Engineer: The target is the bacterial antitoxin VapB45: MLGFDRITFDPRIMGGQACIRGMRIPVSLIVNLVAHGKTVEQILEEYPDLEPEDIRQALEYAARVRTLPVQ

The starting design is a nanobody: QVQLVESGGGLVQAGGSLRLSCAASGRTSSIKIMGWFRQAPGKERDIVAAINSSGTFKYYADSVKGRFTISRDNAKNTVYLQMNSLKPEDTAVYYCNAIYGPSGSSYFFESWGQGTQVTVSS

How does it sit?

Analyst: Structures and binding outcomes here are all computed predictions, not measurements, and numbering is sequential along each chain. The binder's CDR1 and CDR2 meet the target helix around V34. Framework residues F37 and I47 rest against target E60, and binder E44 forms a salt bridge with target R64. CDR3 runs from target A62 and A63 along the C-terminal tail.

Engineer: In CDR2, N52 hydrogen-bonds to target V34's backbone, and Y59 lies against target R56. Would N52D with Y59R mature affinity?

Analyst: No, predicted affinity erodes sharply, and no reliable pose emerges. Aspartate cannot donate asparagine's hydrogen bond, and arginine may repel R56; either could be responsible.

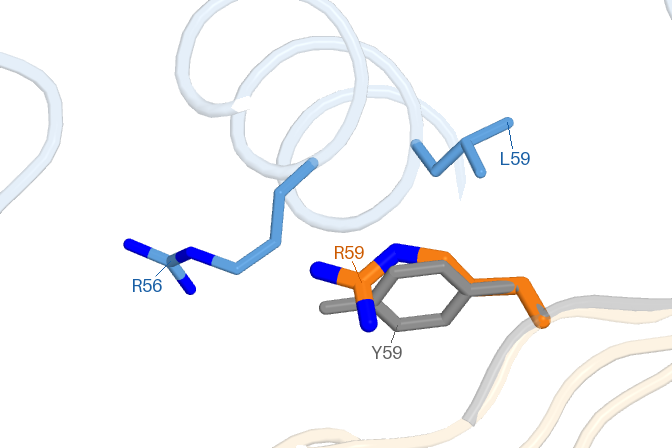
Y59R overlaid on the parent's pose near target R56 and L59, with the old side chain gray, the new one orange and target residues blue. The close-ups each come from a single predicted structure, whose polar contacts are dashed; the text goes by what most predictions agree on, which may be fewer bonds.

Engineer: In CDR3, I99 contacts target A62 and A63, while S103 grazes target H36. What is the verdict on I99H with S103R?

Analyst: Strongly unfavourable; predicted binding falls and the pose is uncertain. Polar histidine may suit those alanines poorly, though S103R could contribute.

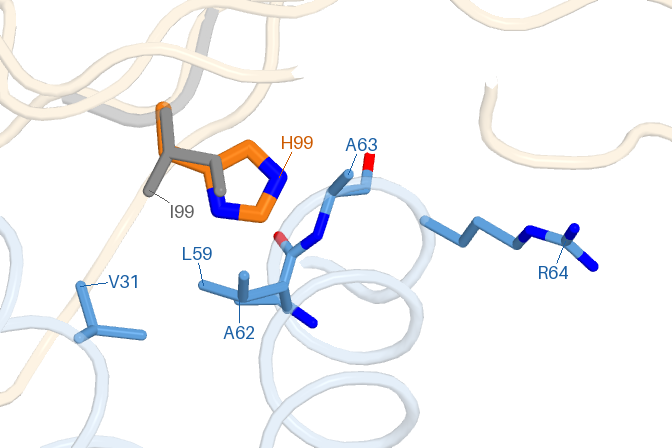
I99H overlaid on the parent's pose near target A62 and A63.

Engineer: Y59 meets target R56, and CDR3's F108 nestles against target S28, V31, A62 and T67. Which way does Y59F with F108L push binding?

Analyst: Downward, in the prediction, without a dependable pose. Losing either the hydroxyl at 59 or the broad ring at 108 could explain it.

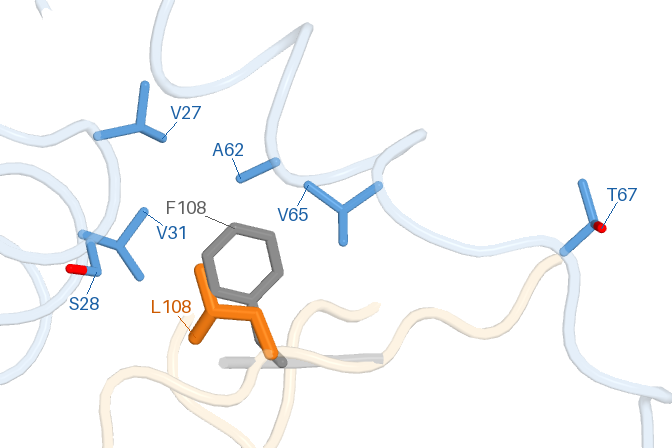
F108L near target S28, V31, A62 and T67.

Engineer: F108 also hydrogen-bonds to target T67 through its backbone, and F109 leans on target R66. Suppose F108I and F109I were present. Would this be a poorer binder?

Analyst: Yes, a far poorer one is predicted, with no settled pose. Isoleucines probably cannot replace the flat packing surface of one or both rings.

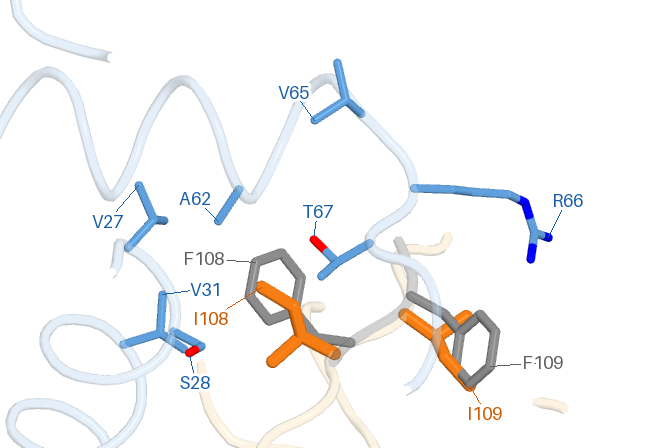
F108I and F109I near target V31, A62, R66 and T67.

Engineer: CDR3's G101 has no lasting contact, while F108 sits between the target's V31 and tail. Would G101L with F108Y mature affinity?

Analyst: Yes, predicted affinity rises greatly, and this becomes the parent sequence. L101 reaches target V70. Y108 touches target V31, L68 and V70, its backbone now pairing with L68 instead of T67. Binder S106 pairs with V70's backbone, although the hydrogen bonds to target N32 disappear. The tail seems better held in this shifted alignment, but neither change can take sole credit.

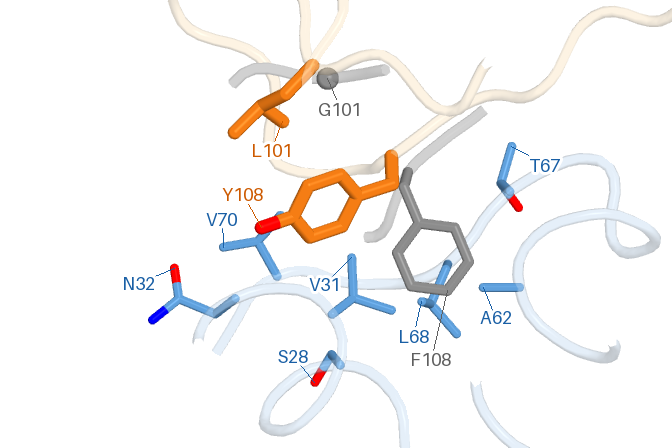
F108Y and G101L near target V31, L68 and V70.

Engineer: F109 now rests on target T67. What verdict does F109Y get?

Analyst: Neutral; predicted binding is flat, so the parent stays. Tyrosine keeps that contact, and its hydroxyl apparently adds little.

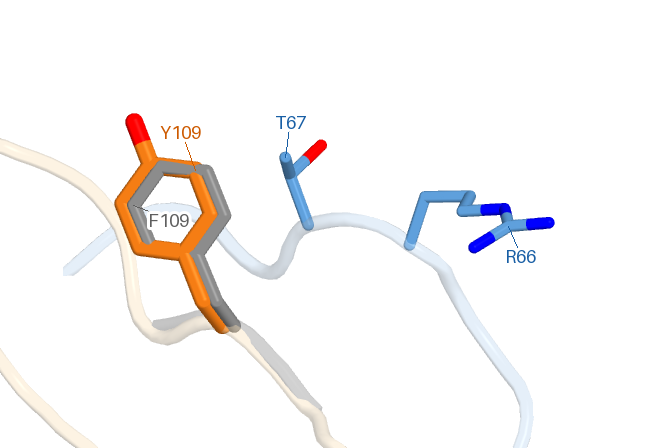
F109Y beside target R66 and T67.

Engineer: Y108 touches target V31, L68 and V70. Where does Y108R push binding?

Analyst: Steeply downward, with no credible pose predicted. This lone change suggests that the nonpolar patch wants a ring rather than a flexible, charged chain.

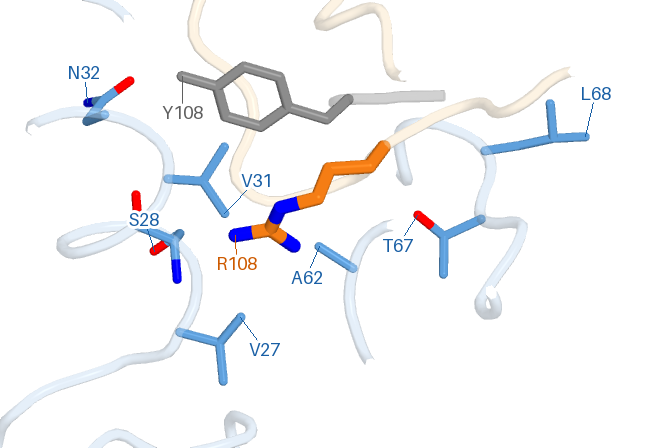
Y108R near target V31, T67 and L68.

Engineer: CDR3's N97 hydrogen-bonds to target A63's backbone, and I99 covers target A62 and A63. Would N97L with I99T make a poorer binder?

Analyst: Yes, predicted binding weakens. L97 still touches A63 but cannot make the hydrogen bond, and T99 merely brushes target V31. Both losses plausibly matter.

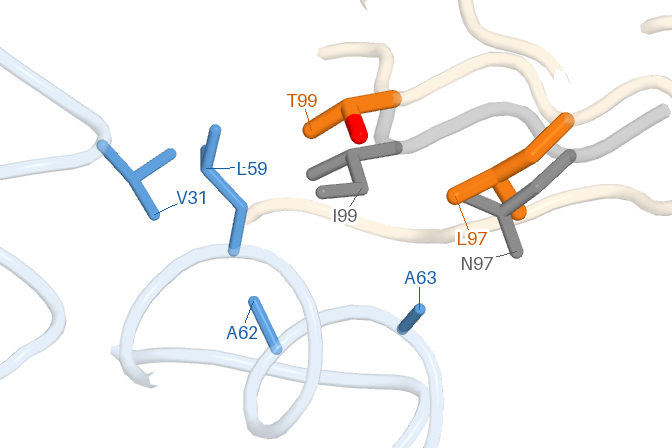
I99T and N97L near target V31, A62 and A63.

Engineer: S106 pairs with target V70, backbone to backbone. Is S106L affinity-maturing?

Analyst: No, predicted affinity stays flat, and the parent is retained. Leucine keeps the same bond, which probably depends little on the side chain.

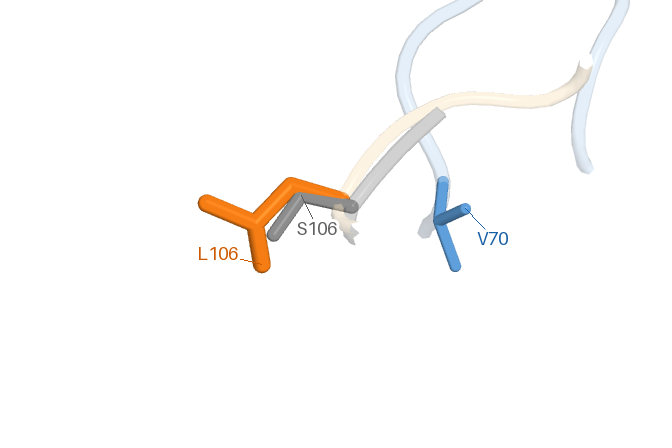
S106L beside target V70.

Engineer: CDR2's S54 has no persistent contact, and F109 touches target T67. How would you judge S54D with F109Y?

Analyst: Favourable; predicted binding goes up, giving a new parent sequence. Y109 stays on T67, while binder N52 shifts its packing from target V34 to A35 and adds a hydrogen bond to A35's backbone. F109Y alone is neutral, which points to S54D or the combination. D54 makes no stable contact, so its effect may be indirect.

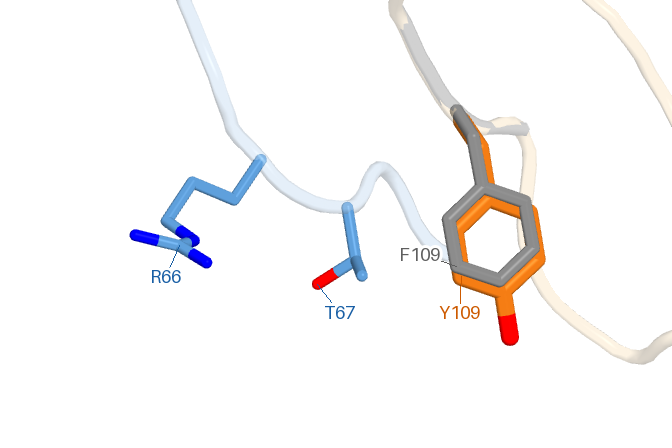
F109Y beside target R66 and T67.

Engineer: S106 still pairs with target V70's backbone. In which direction does S106Y move binding?

Analyst: Nowhere; predicted binding stays put, as does the parent. The backbone bond survives, and the ring finds no new partner.

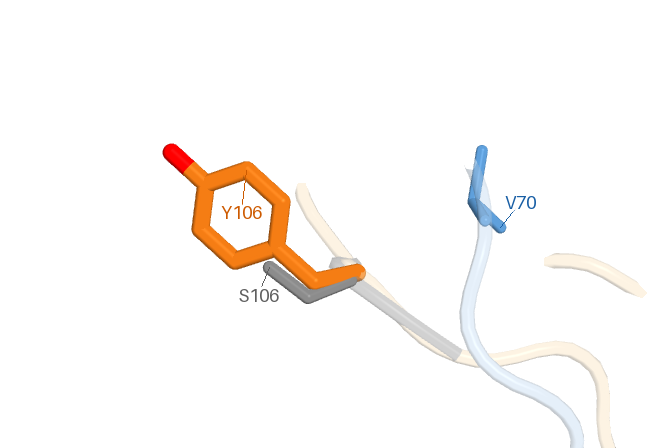
S106Y beside target V70.

Engineer: CDR1's K32 skims target A35, and Y109 lies on target T67. With K32R and Y109A, would the binder be poorer?

Analyst: Yes, much poorer in the prediction. R32 settles against A35, but A109 loses T67 and only grazes target R66. The missing ring is the likelier cause, though it is not tested alone.

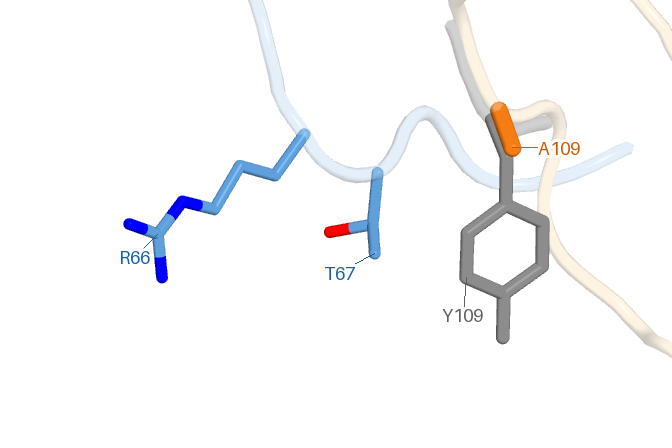
Y109A beside target R66 and T67.

Engineer: Y107 lines target T67, L68 and P69, and Y108 meets target V31, L68 and V70. Would Y107I with Y108E mature affinity?

Analyst: No, predicted affinity drops heavily, leaving the pose unresolved. Both rings are gone, and glutamate would probably be costly to bury against nonpolar residues.

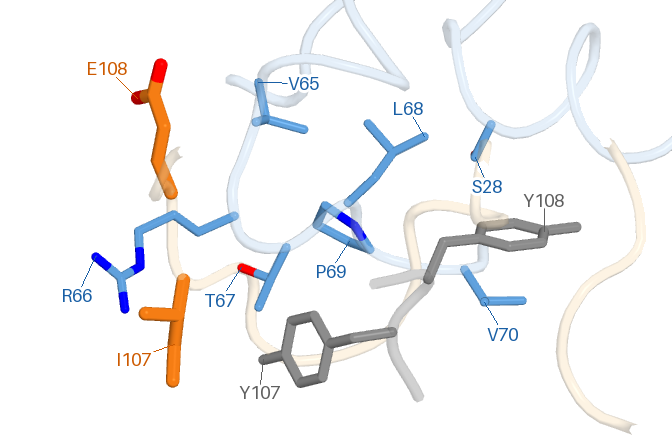
Y108E and Y107I overlaid on the parent's pose near target T67, L68, P69 and V70.

Engineer: N52 hydrogen-bonds to the backbone of target V34 and A35, while Y108 bridges helix and tail. What is your verdict on N52K with Y108L?

Analyst: Very unfavourable; predicted binding goes down, with no trustworthy pose. Lysine may be too long for asparagine's bonds, and leucine may underfill the ring's space.

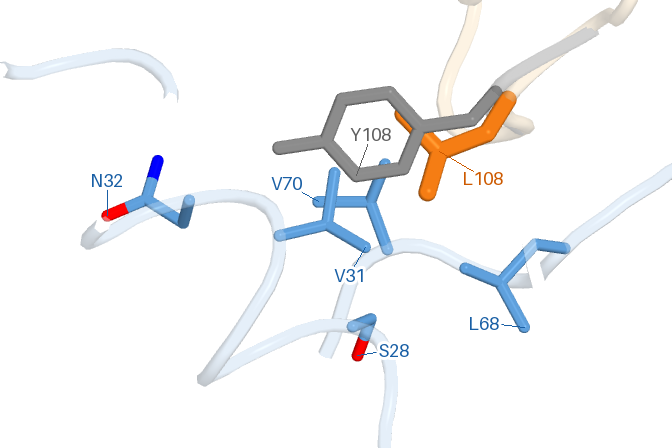
Y108L overlaid on the parent's pose near target V31, L68 and V70.

Engineer: CDR3's E110 lies against target A63, V65 and R66. Which way does E110A push binding?

Analyst: Upward, by prediction, and it joins the parent sequence. A110 keeps only A63, so the contacts do not explain the gain. Perhaps glutamate pays to shed water here without forming a salt bridge to R66.

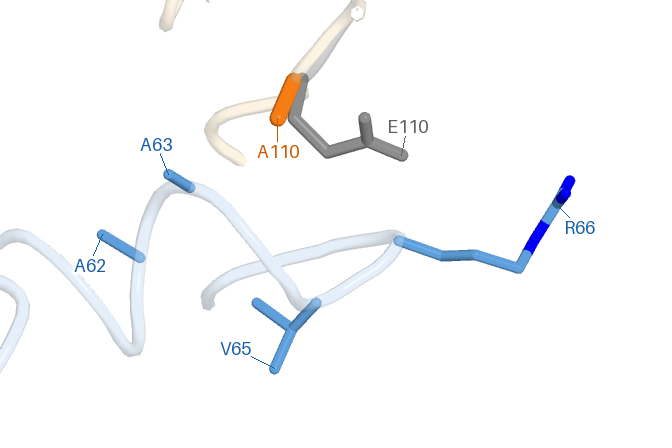
E110A near target A63, V65 and R66.

Engineer: CDR2's F57 covers target V34, G37 through V40, and L59, while CDR3's S105 brushes target V70. Suppose F57Y and S105V were present. A poorer binder?

Analyst: Yes, weaker binding is expected. Y57 gains target I55 but leaves G37 through T39, V105 makes no lasting contact, and binder I47 loses its backbone hydrogen bond to target E60. The hydroxyl may displace the ring, though S105V could share the blame.

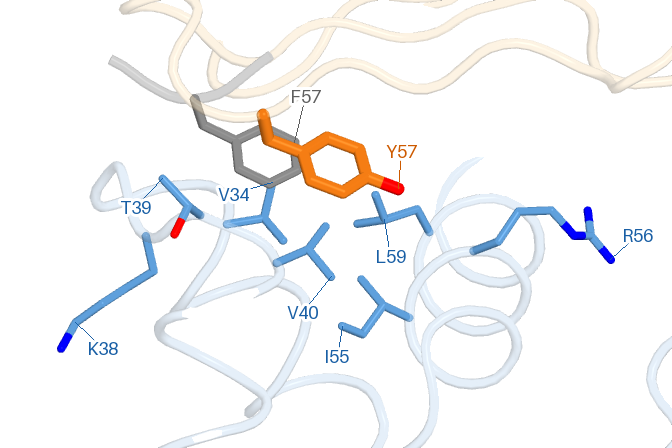
F57Y near target V34, V40, I55 and L59.

Engineer: Which design is best overall?

Analyst: The one carrying S54D, G101L, F108Y, F109Y and E110A, predicted to bind far better than the start, in a confidently modelled pose: QVQLVESGGGLVQAGGSLRLSCAASGRTSSIKIMGWFRQAPGKERDIVAAINSDGTFKYYADSVKGRFTISRDNAKNTVYLQMNSLKPEDTAVYYCNAIYLPSGSSYYYASWGQGTQVTVSS

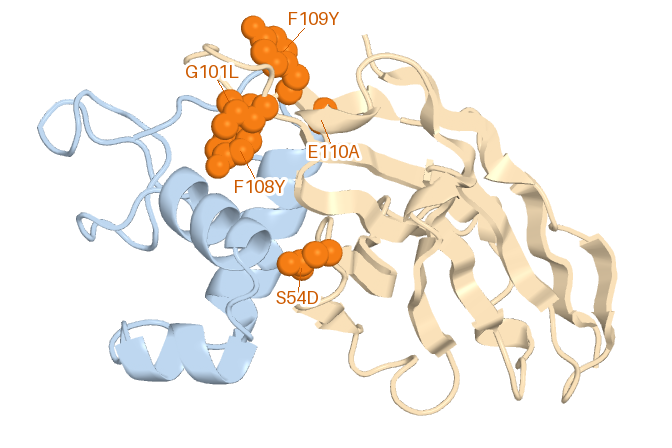
The final complex, with the target pale blue, the binder pale orange and side chains differing from the start as orange spheres.

Engineer: What does this target want from a binder?

Analyst: The predictions favor a CDR3 that pairs with the backbone of the target's tail and covers it with aromatic rings at binder positions 107 to 109. The clearest case is Y108, accompanied by L101 against target V70. Position 109 accepts phenylalanine or tyrosine, 106 tolerates varied side chains, and 110 prefers alanine to glutamate.

On the helices, they favor keeping binder N52 and N97 as hydrogen-bond donors to the target backbone, I99 and F57 on nonpolar patches, and Y59 against target R56, with D54 a possible indirect help. That evidence comes from paired changes, so it is less certain. The framework contacts around target E60 and R64 are never varied. Avoid charged or aliphatic replacements at 108, and be wary of charge at 52 or of stripping the ring from 109.